Minibinder variants against a CRISPR-associated protein

The binder covers a beta-strand surface, with neighbouring loops and a helical patch, on a CRISPR-associated protein from the Bacteroidota/Chlorobiota group. All structures and effects here come from computational prediction of the interface, not from measurement.

Target sequence: MLLNLSNHPSSSWPEKQIQEANRLFGDIRDMPFPHIDPEASEEDIQRLSEVYKEDILAMRPQAVHIMGELTFCFQLVFKLRQVGIPCLASTTHRTTEDLPNGTKISKFEFVRFRKYDL

Starting binder, 66 residues: GRYYVVGVYDRRNNYVYVAAYTLRDVNREARRLTGIPSLIVRPEDVMLLTPDELDRFLDAMRAYYQ

A model of the two together, with the target as the first chain:
């Protein structure tokens, strides 16, 4: 099972992204990304990431897809990797089609999952 | 000129921005991309961006979707 911790629930994922997650991990479970207060201290982020780490550990996912506020993601990925839970992000490619009438169509397409790795 | 710009999810759930010089063309392409023939993109639903602003906006949105 892949746990999706992001602002994009798997119901809104592109077909290719859903297929790849299912191929690698069987199924997907969504967890809403927390609101990170812009005024929050480093200590607040550490405490919040510890709470999320414990909750995620109890769910026993094969991997966690994490995308969101950078400082929280950094702390949580660090903690999850310490307990042997792989963390992933999604990569995308932007393509632009120019139509004859001057209309532009810009698509963001899923490419792959990429590990948070050292 | 300026583009009327809207974001939609296409039939495969890819996020797609449509930028056209008329709202009519935005609506036509949005309906084609989403497969929703009754879709209406209203003037209040769009951004008005110059070509340079559009390029900067799309570059910023790439970071959001990574």
């Amino acid at each position: 099972m892949l746990l999706n911790l992001s602002n994009h629930p798997s119901s809104s994922w592109p077909e290719k992204q859903i297929q790849e997650a299912n191929r690698l991990f069987g199924d997907i479970r969504d967890m809403p990304f927390p609101h990170i207060d812009p005024e929050a201290s480093e200590e607040d982020i550490q405490r919040l990431s510890e709470v999320y780490k414990e909750d995620i550990l109890a769910m026993r996912p094969q991997a966690v897809h994490i995308m969101g506020e950078l400082t929280f993601c950094f702390q949580l990925v660090f903690k999850l990797r310490q307990v042997g839970i792989p963390c992933l992000a999604s990569t995308t490619h932007r393509t632009t089609e120019d139509l004859p009438n001057g209309t532009k169509i810009s698509k963001f397409e899923f490419v792959r999952f990429r590990k948070y790795d050292l | 000129g300026r583009y009327y710009v809207v974001g939609v999810y296409d039939r495969r759930n890819n996020y797609v921005y449509v930028a056209a010089y008329t709202l009519r063309d935005v609506n036509r392409e949005a309906r084609r991309l989403t497969g929703i023939p009754s879709l209406i993109v209203r003037p209040e639903d769009v951004m008005l961006l110059t070509p340079d602003e559009l390029d900067r906006f799309l570059d910023a949105m790439r970071a959001y979707y990574q």

The binder's second strand pairs with the target's backbone at K104, S106 and F108. Its first helix lies against target L99 and I105, and its second against H8, R94 and F108. Each variant is compared with the parent, the best design so far.

1. A to W at position 19 has a strongly negative predicted effect. The alanine, in the second strand, forms a backbone hydrogen bond with target K104. With tryptophan the binder cannot be placed reliably, perhaps because the large ring crowds the paired strands.

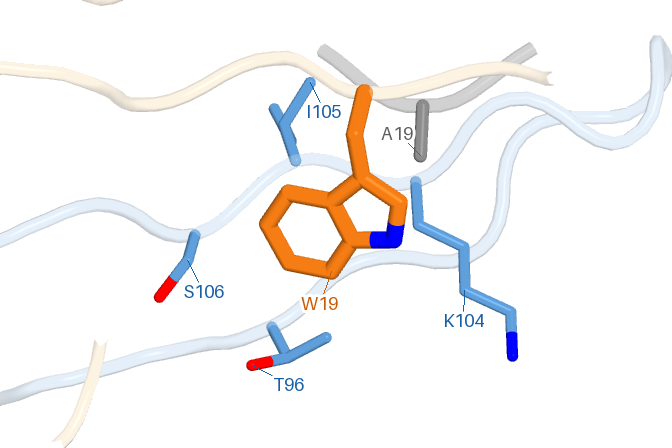
A to W at position 19 (old side chain gray, new orange), with target T96, K104, I105 and S106 (blue). Only one of the repeated predictions is pictured each time, with dashes for its possible hydrogen bonds; the text follows the consensus of the predictions, so the two can differ.

2. Y to G at position 17, R to F at 32 and L to A at 58 are together strongly negative in prediction. Binder Y17 touches target F108, L58 touches R94 and S106, and R32 has no stable partner. The variant's placement is uncertain. Lost hydrophobic surface is a plausible cause, but no mutation is isolated.

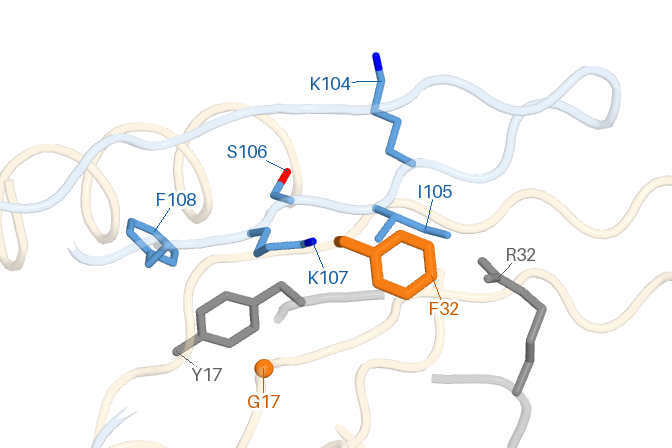
Y to G at position 17 and R to F at 32, overlaid on the parent's pose, with target K104 to F108.

3. For R to H at position 62, the predicted effect is positive. In the second helix, arginine only grazes target T92 and F108. Histidine rests against both and hydrogen-bonds to T92, including its backbone, although binder M61 loses contact with F108. The compact polar ring seems to fit better, and this variant becomes the parent.

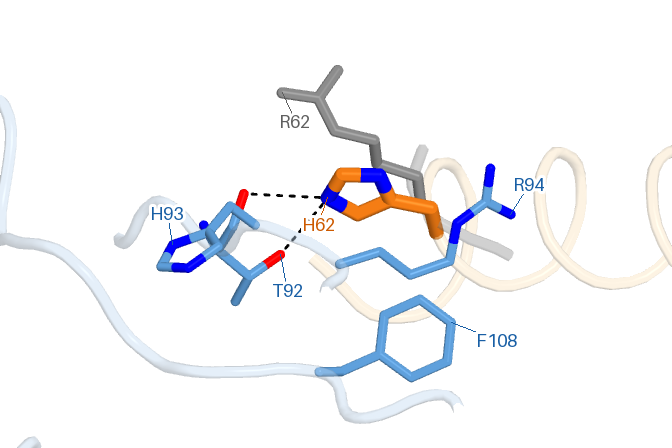
R to H at position 62, with target T92, H93, R94 and F108.

4. Combining R to Y at position 12, A to Q at 19 and E to L at 29 gives a large negative predicted effect. Binder position 12 loses its salt bridge to target E15, Q19 leans on target K104, and L29 trades target I105 for T103. Binder D25 also loses its hydrogen bond to target N101. The cost may be shared among the mutations.

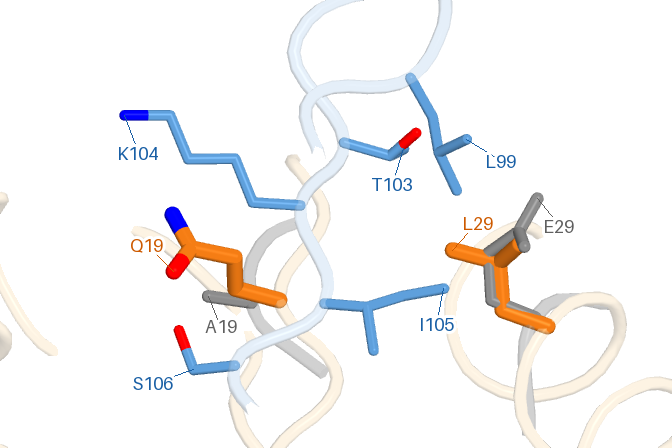
E to L at position 29 and A to Q at 19, with target L99 and T103 to S106.

5. Alone, A to Q at position 19 has a negative predicted effect. Glutamine keeps the backbone bond to target K104 and adds packing there, but binder Y3 loses its own contact with that lysine, and L58 its backbone bond to target R94. The longer side chain may compete with Y3 for space.

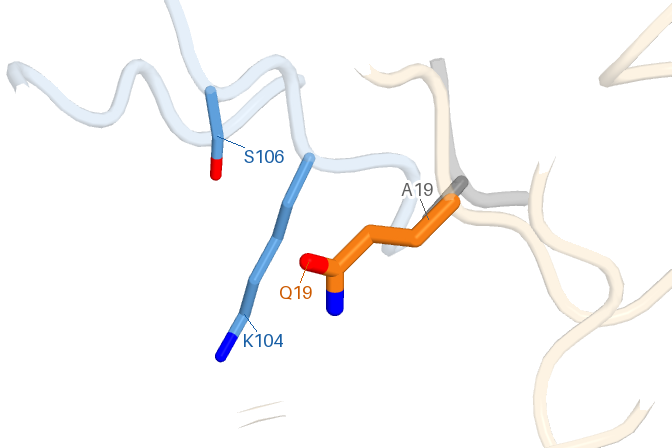
A to Q at position 19, with target K104 and S106.

6. N to I at position 14 is predicted to be strongly negative. Asparagine, early in the second strand, lies against target K107, and isoleucine also reaches E109. However, the salt bridges from binder D10 to target K107 and from binder R12 to target E15 disappear, suggesting that the branched side chain disturbs the adjoining turn.

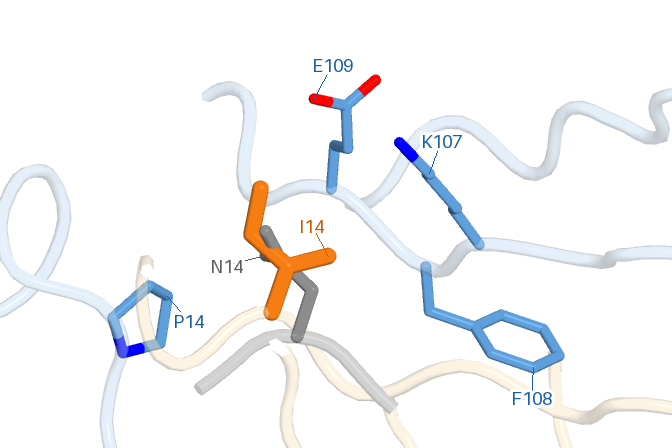
N to I at position 14, with target P14, K107, F108 and E109.

7. With A to Y at position 19, the predicted effect is strongly negative. No dependable complex emerges, where alanine pairs with target K104. As with tryptophan and glutamine, size is the likely problem.

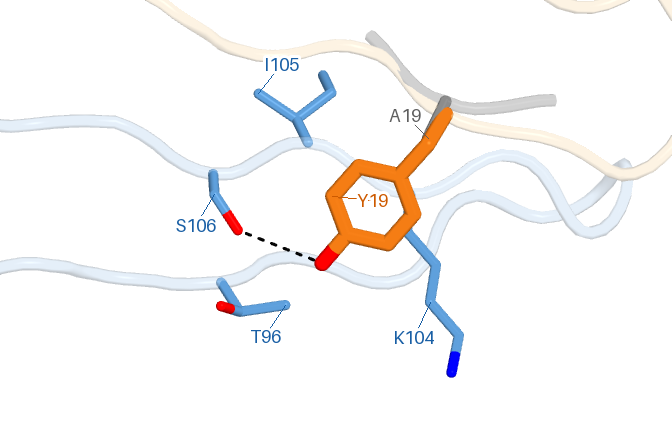
A to Y at position 19, with target T96, K104, I105 and S106.

8. Y to S at position 3 brings a large negative predicted effect. Tyrosine reaches from the first strand to target K104, while the serine variant has no trustworthy placement. The ring may support both the lysine's aliphatic stem and the binder's own fold.

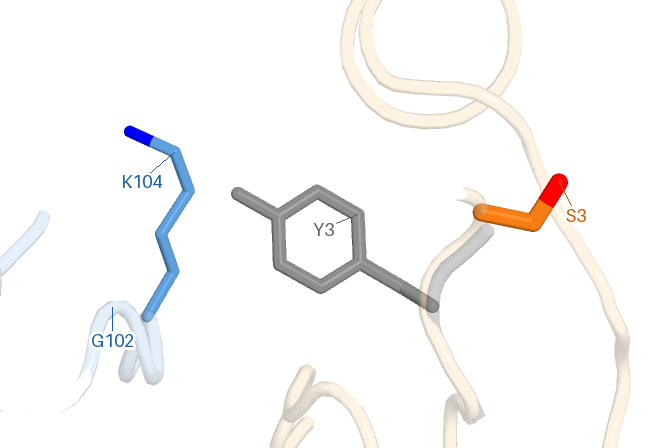
Y to S at position 3, overlaid on the parent's pose, with target G102 and K104.

9. Y to P at position 15 has a positive predicted effect and is carried forward. Proline keeps the backbone bond to target F108, which its carbonyl can still accept, and adds contact with that residue. Binder M61 returns to F108, while H62 keeps its bond to the backbone of target T92 but not to the side chain. Proline may help by enclosing F108 and stiffening the strand.

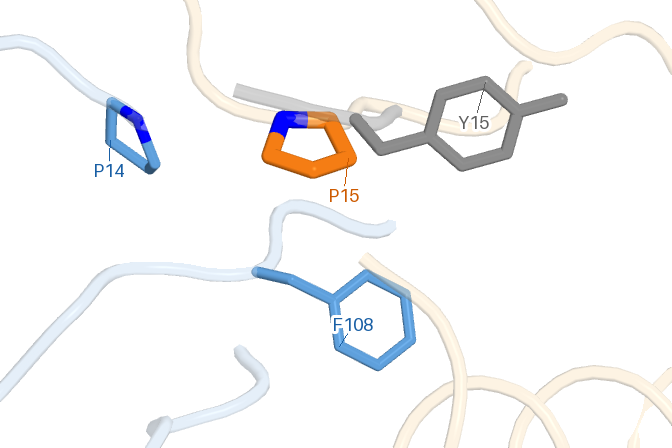
Y to P at position 15, with target P14 and F108.

10. The predicted effect of R to D at position 12, N to L at 13 and Y to R at 17 is strongly negative. Binder position 12 loses its backbone bond and salt bridge to target E15, position 13 its bonds to target S12 and W13, and position 17 its contact with target F108. Repulsion between aspartate and E15 may contribute, though the mutations cannot be separated.

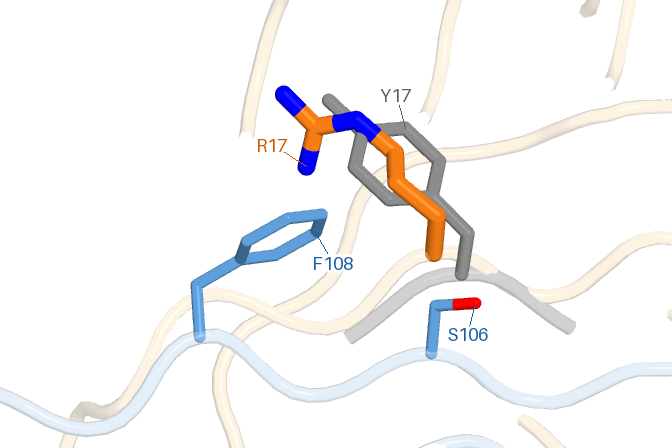
Y to R at position 17, with target S106 and F108.

11. N to G at position 14 comes out strongly negative in prediction. Glycine gives up target K107 and merely brushes P14. The surrounding turn rearranges its bonds: binder D10 loses target K107, and binder R11 replaces R12 opposite target E15. Added flexibility may let the turn slip.

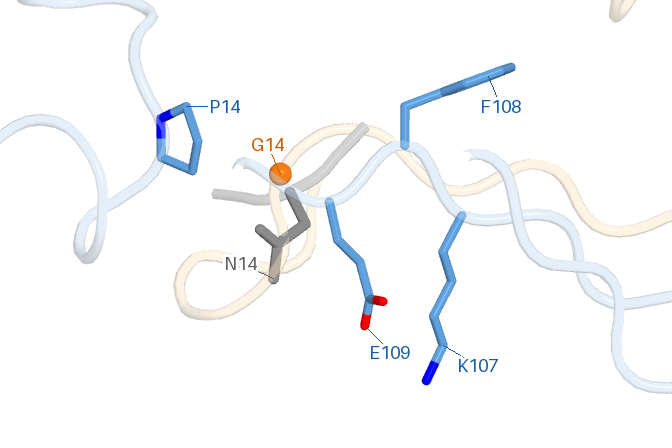
N to G at position 14, with target P14, K107, F108 and E109.

12. R to Y at position 12, Y to F at 17 and H to Q at 62 have a neutral predicted effect, so the parent stays. The salt bridge to target E15 goes, as does packing from position 62 against target T92 and R94. The bonds to the target backbone and the contacts with F108 survive, which may explain the tolerance.

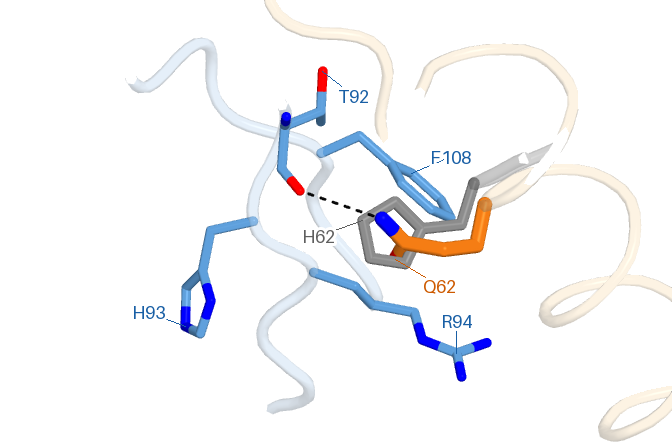
H to Q at position 62, with target T92, H93, R94 and F108.

13. For R to H at position 32, the predicted effect is neutral, and the mutation is not kept. This first-helix arginine only skims target I105, and histidine finds no lasting partner, so little appears to be at stake.

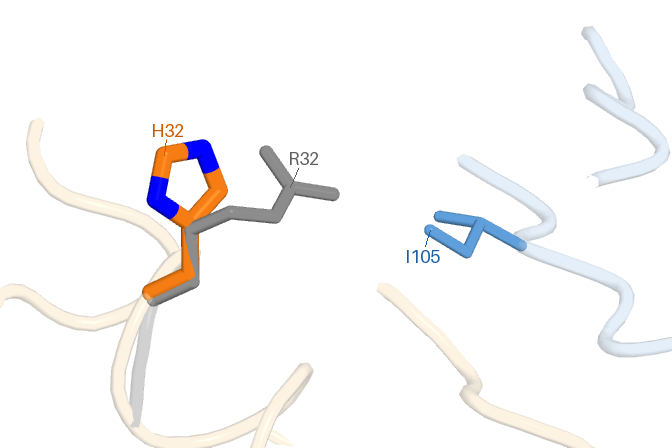
R to H at position 32, with target I105.

14. Together, L to Y at position 33, L to F at 58 and Y to G at 65 have a large negative predicted effect. Binder Y33 gains a hydrogen bond to target E97, but F58 lacks leucine's backbone bond to target R94 and its contact with F108. Binder H62 also loses its bond to target T92. Position 65 has little contact in either design, though glycine could loosen the helix. No single cause is isolated.

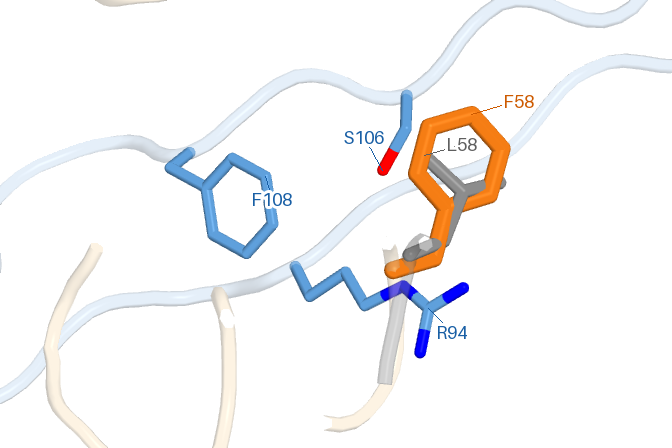
L to F at position 58, with target R94, S106 and F108.

15. A to R at position 20 is strongly negative in prediction. Alanine sits against target T103 at the end of the paired strand, and arginine leaves the binder without a reliable position. There may be no room for a long, charged side chain.

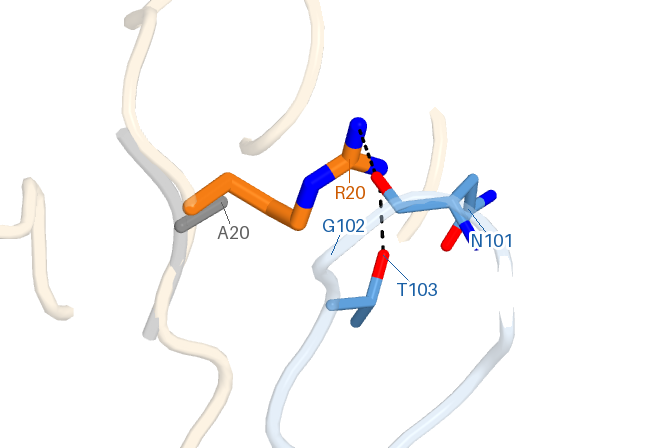
A to R at position 20, with target N101, G102 and T103.

16. N to I at position 14, now on the parent carrying P15, again has a strongly negative predicted effect. Contact shifts from target K107 to E109 with no losses elsewhere, so the contacts do little to explain the size of the drop.

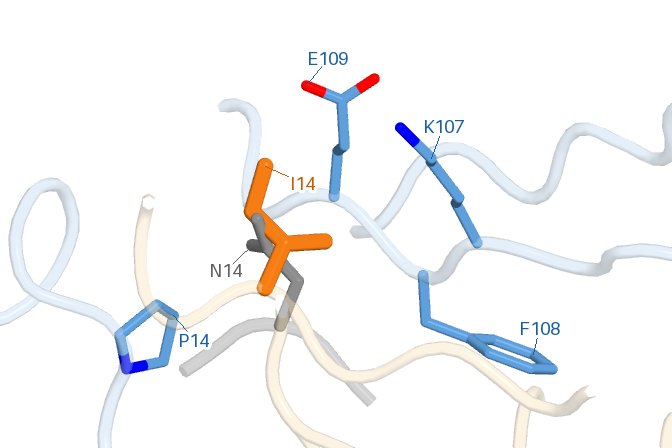
N to I at position 14, with target P14, K107, F108 and E109.

17. With A to E at position 20, the predicted effect is strongly negative. The parent's alanine meets target T103, but the variant yields no convincing complex. Since both charges fare badly, bulk or charge burial is a likelier cause than the sign of the charge.

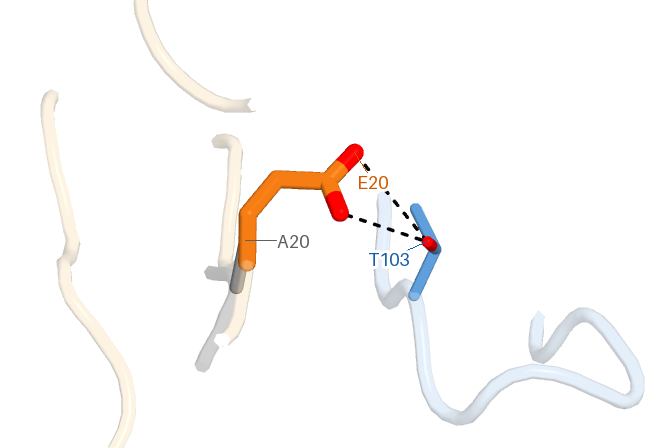
A to E at position 20, with target T103.

18. N to F at position 14 carries a large negative predicted effect. Phenylalanine retains target K107 and adds P14, E109 and F110, so lost contact is not the explanation. Taken with isoleucine and glycine, this suggests that asparagine's polarity or backbone preference suits the turn.

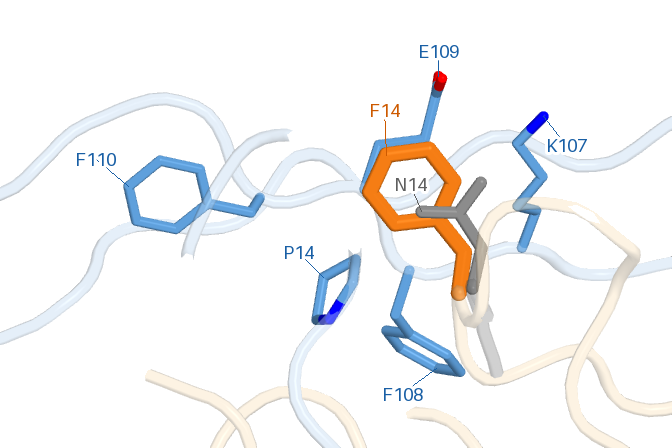
N to F at position 14, with target P14 and K107 to F110.

19. Y to R at position 9, Y to F at 17 and Y to R at 21 have a positive predicted effect, and all are kept. Binder position 9, previously without a stable partner, hydrogen-bonds to the backbone of target S12. F17 preserves tyrosine's contacts with target S106 and F108. Position 21 lets go of target G102, and binder D25 of target N101. The new bond may help, but no mutation can be credited alone.

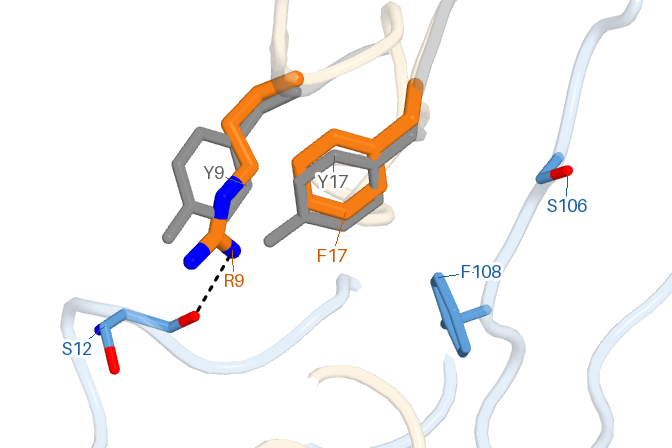
Y to F at position 17 and Y to R at 9, with target S12, S106 and F108.

Variant 19 is the best design overall, with a confidently modelled interface and a large predicted gain over the start. It differs from the starting binder in carrying R9, P15, F17, R21 and H62.

Final sequence: GRYYVVGVRDRRNNPVFVAARTLRDVNREARRLTGIPSLIVRPEDVMLLTPDELDRFLDAMHAYYQ

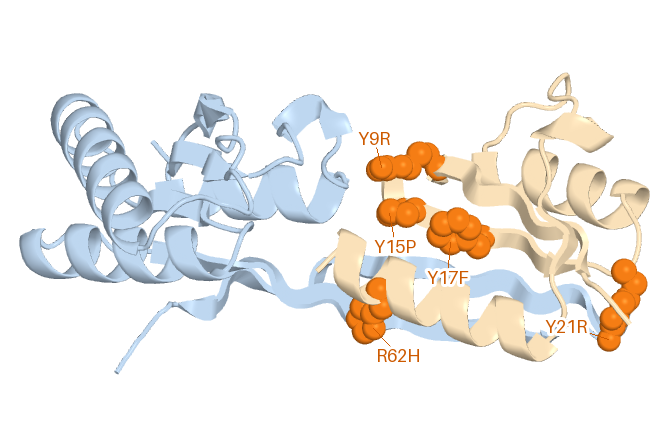
The final complex, with the target pale blue, the binder pale orange and side chains that differ from the start as orange spheres.

The predictions favor a binder strand that pairs through positions 15, 17 and 19 with target F108, S106 and K104. Around target F108 they favor a largely nonpolar cluster: proline at binder position 15, tyrosine or phenylalanine at 17, and L58 and M61. Histidine at 62 joins this cluster while bonding to the backbone of target T92, and glutamine may also serve. The binder does best in these models with tyrosine at 3 against target K104, asparagine at 14 against K107, and a polar turn that bonds to the target backbone from S12 to E15. Its salt bridges from D10 to target K107 and from D59 to target R94 remain, though neither is tested directly. The predictions argue against replacing the alanines at 19 and 20 with larger residues, shrinking Y3, or exchanging N14 for glycine or a hydrophobic residue, even one that adds contacts.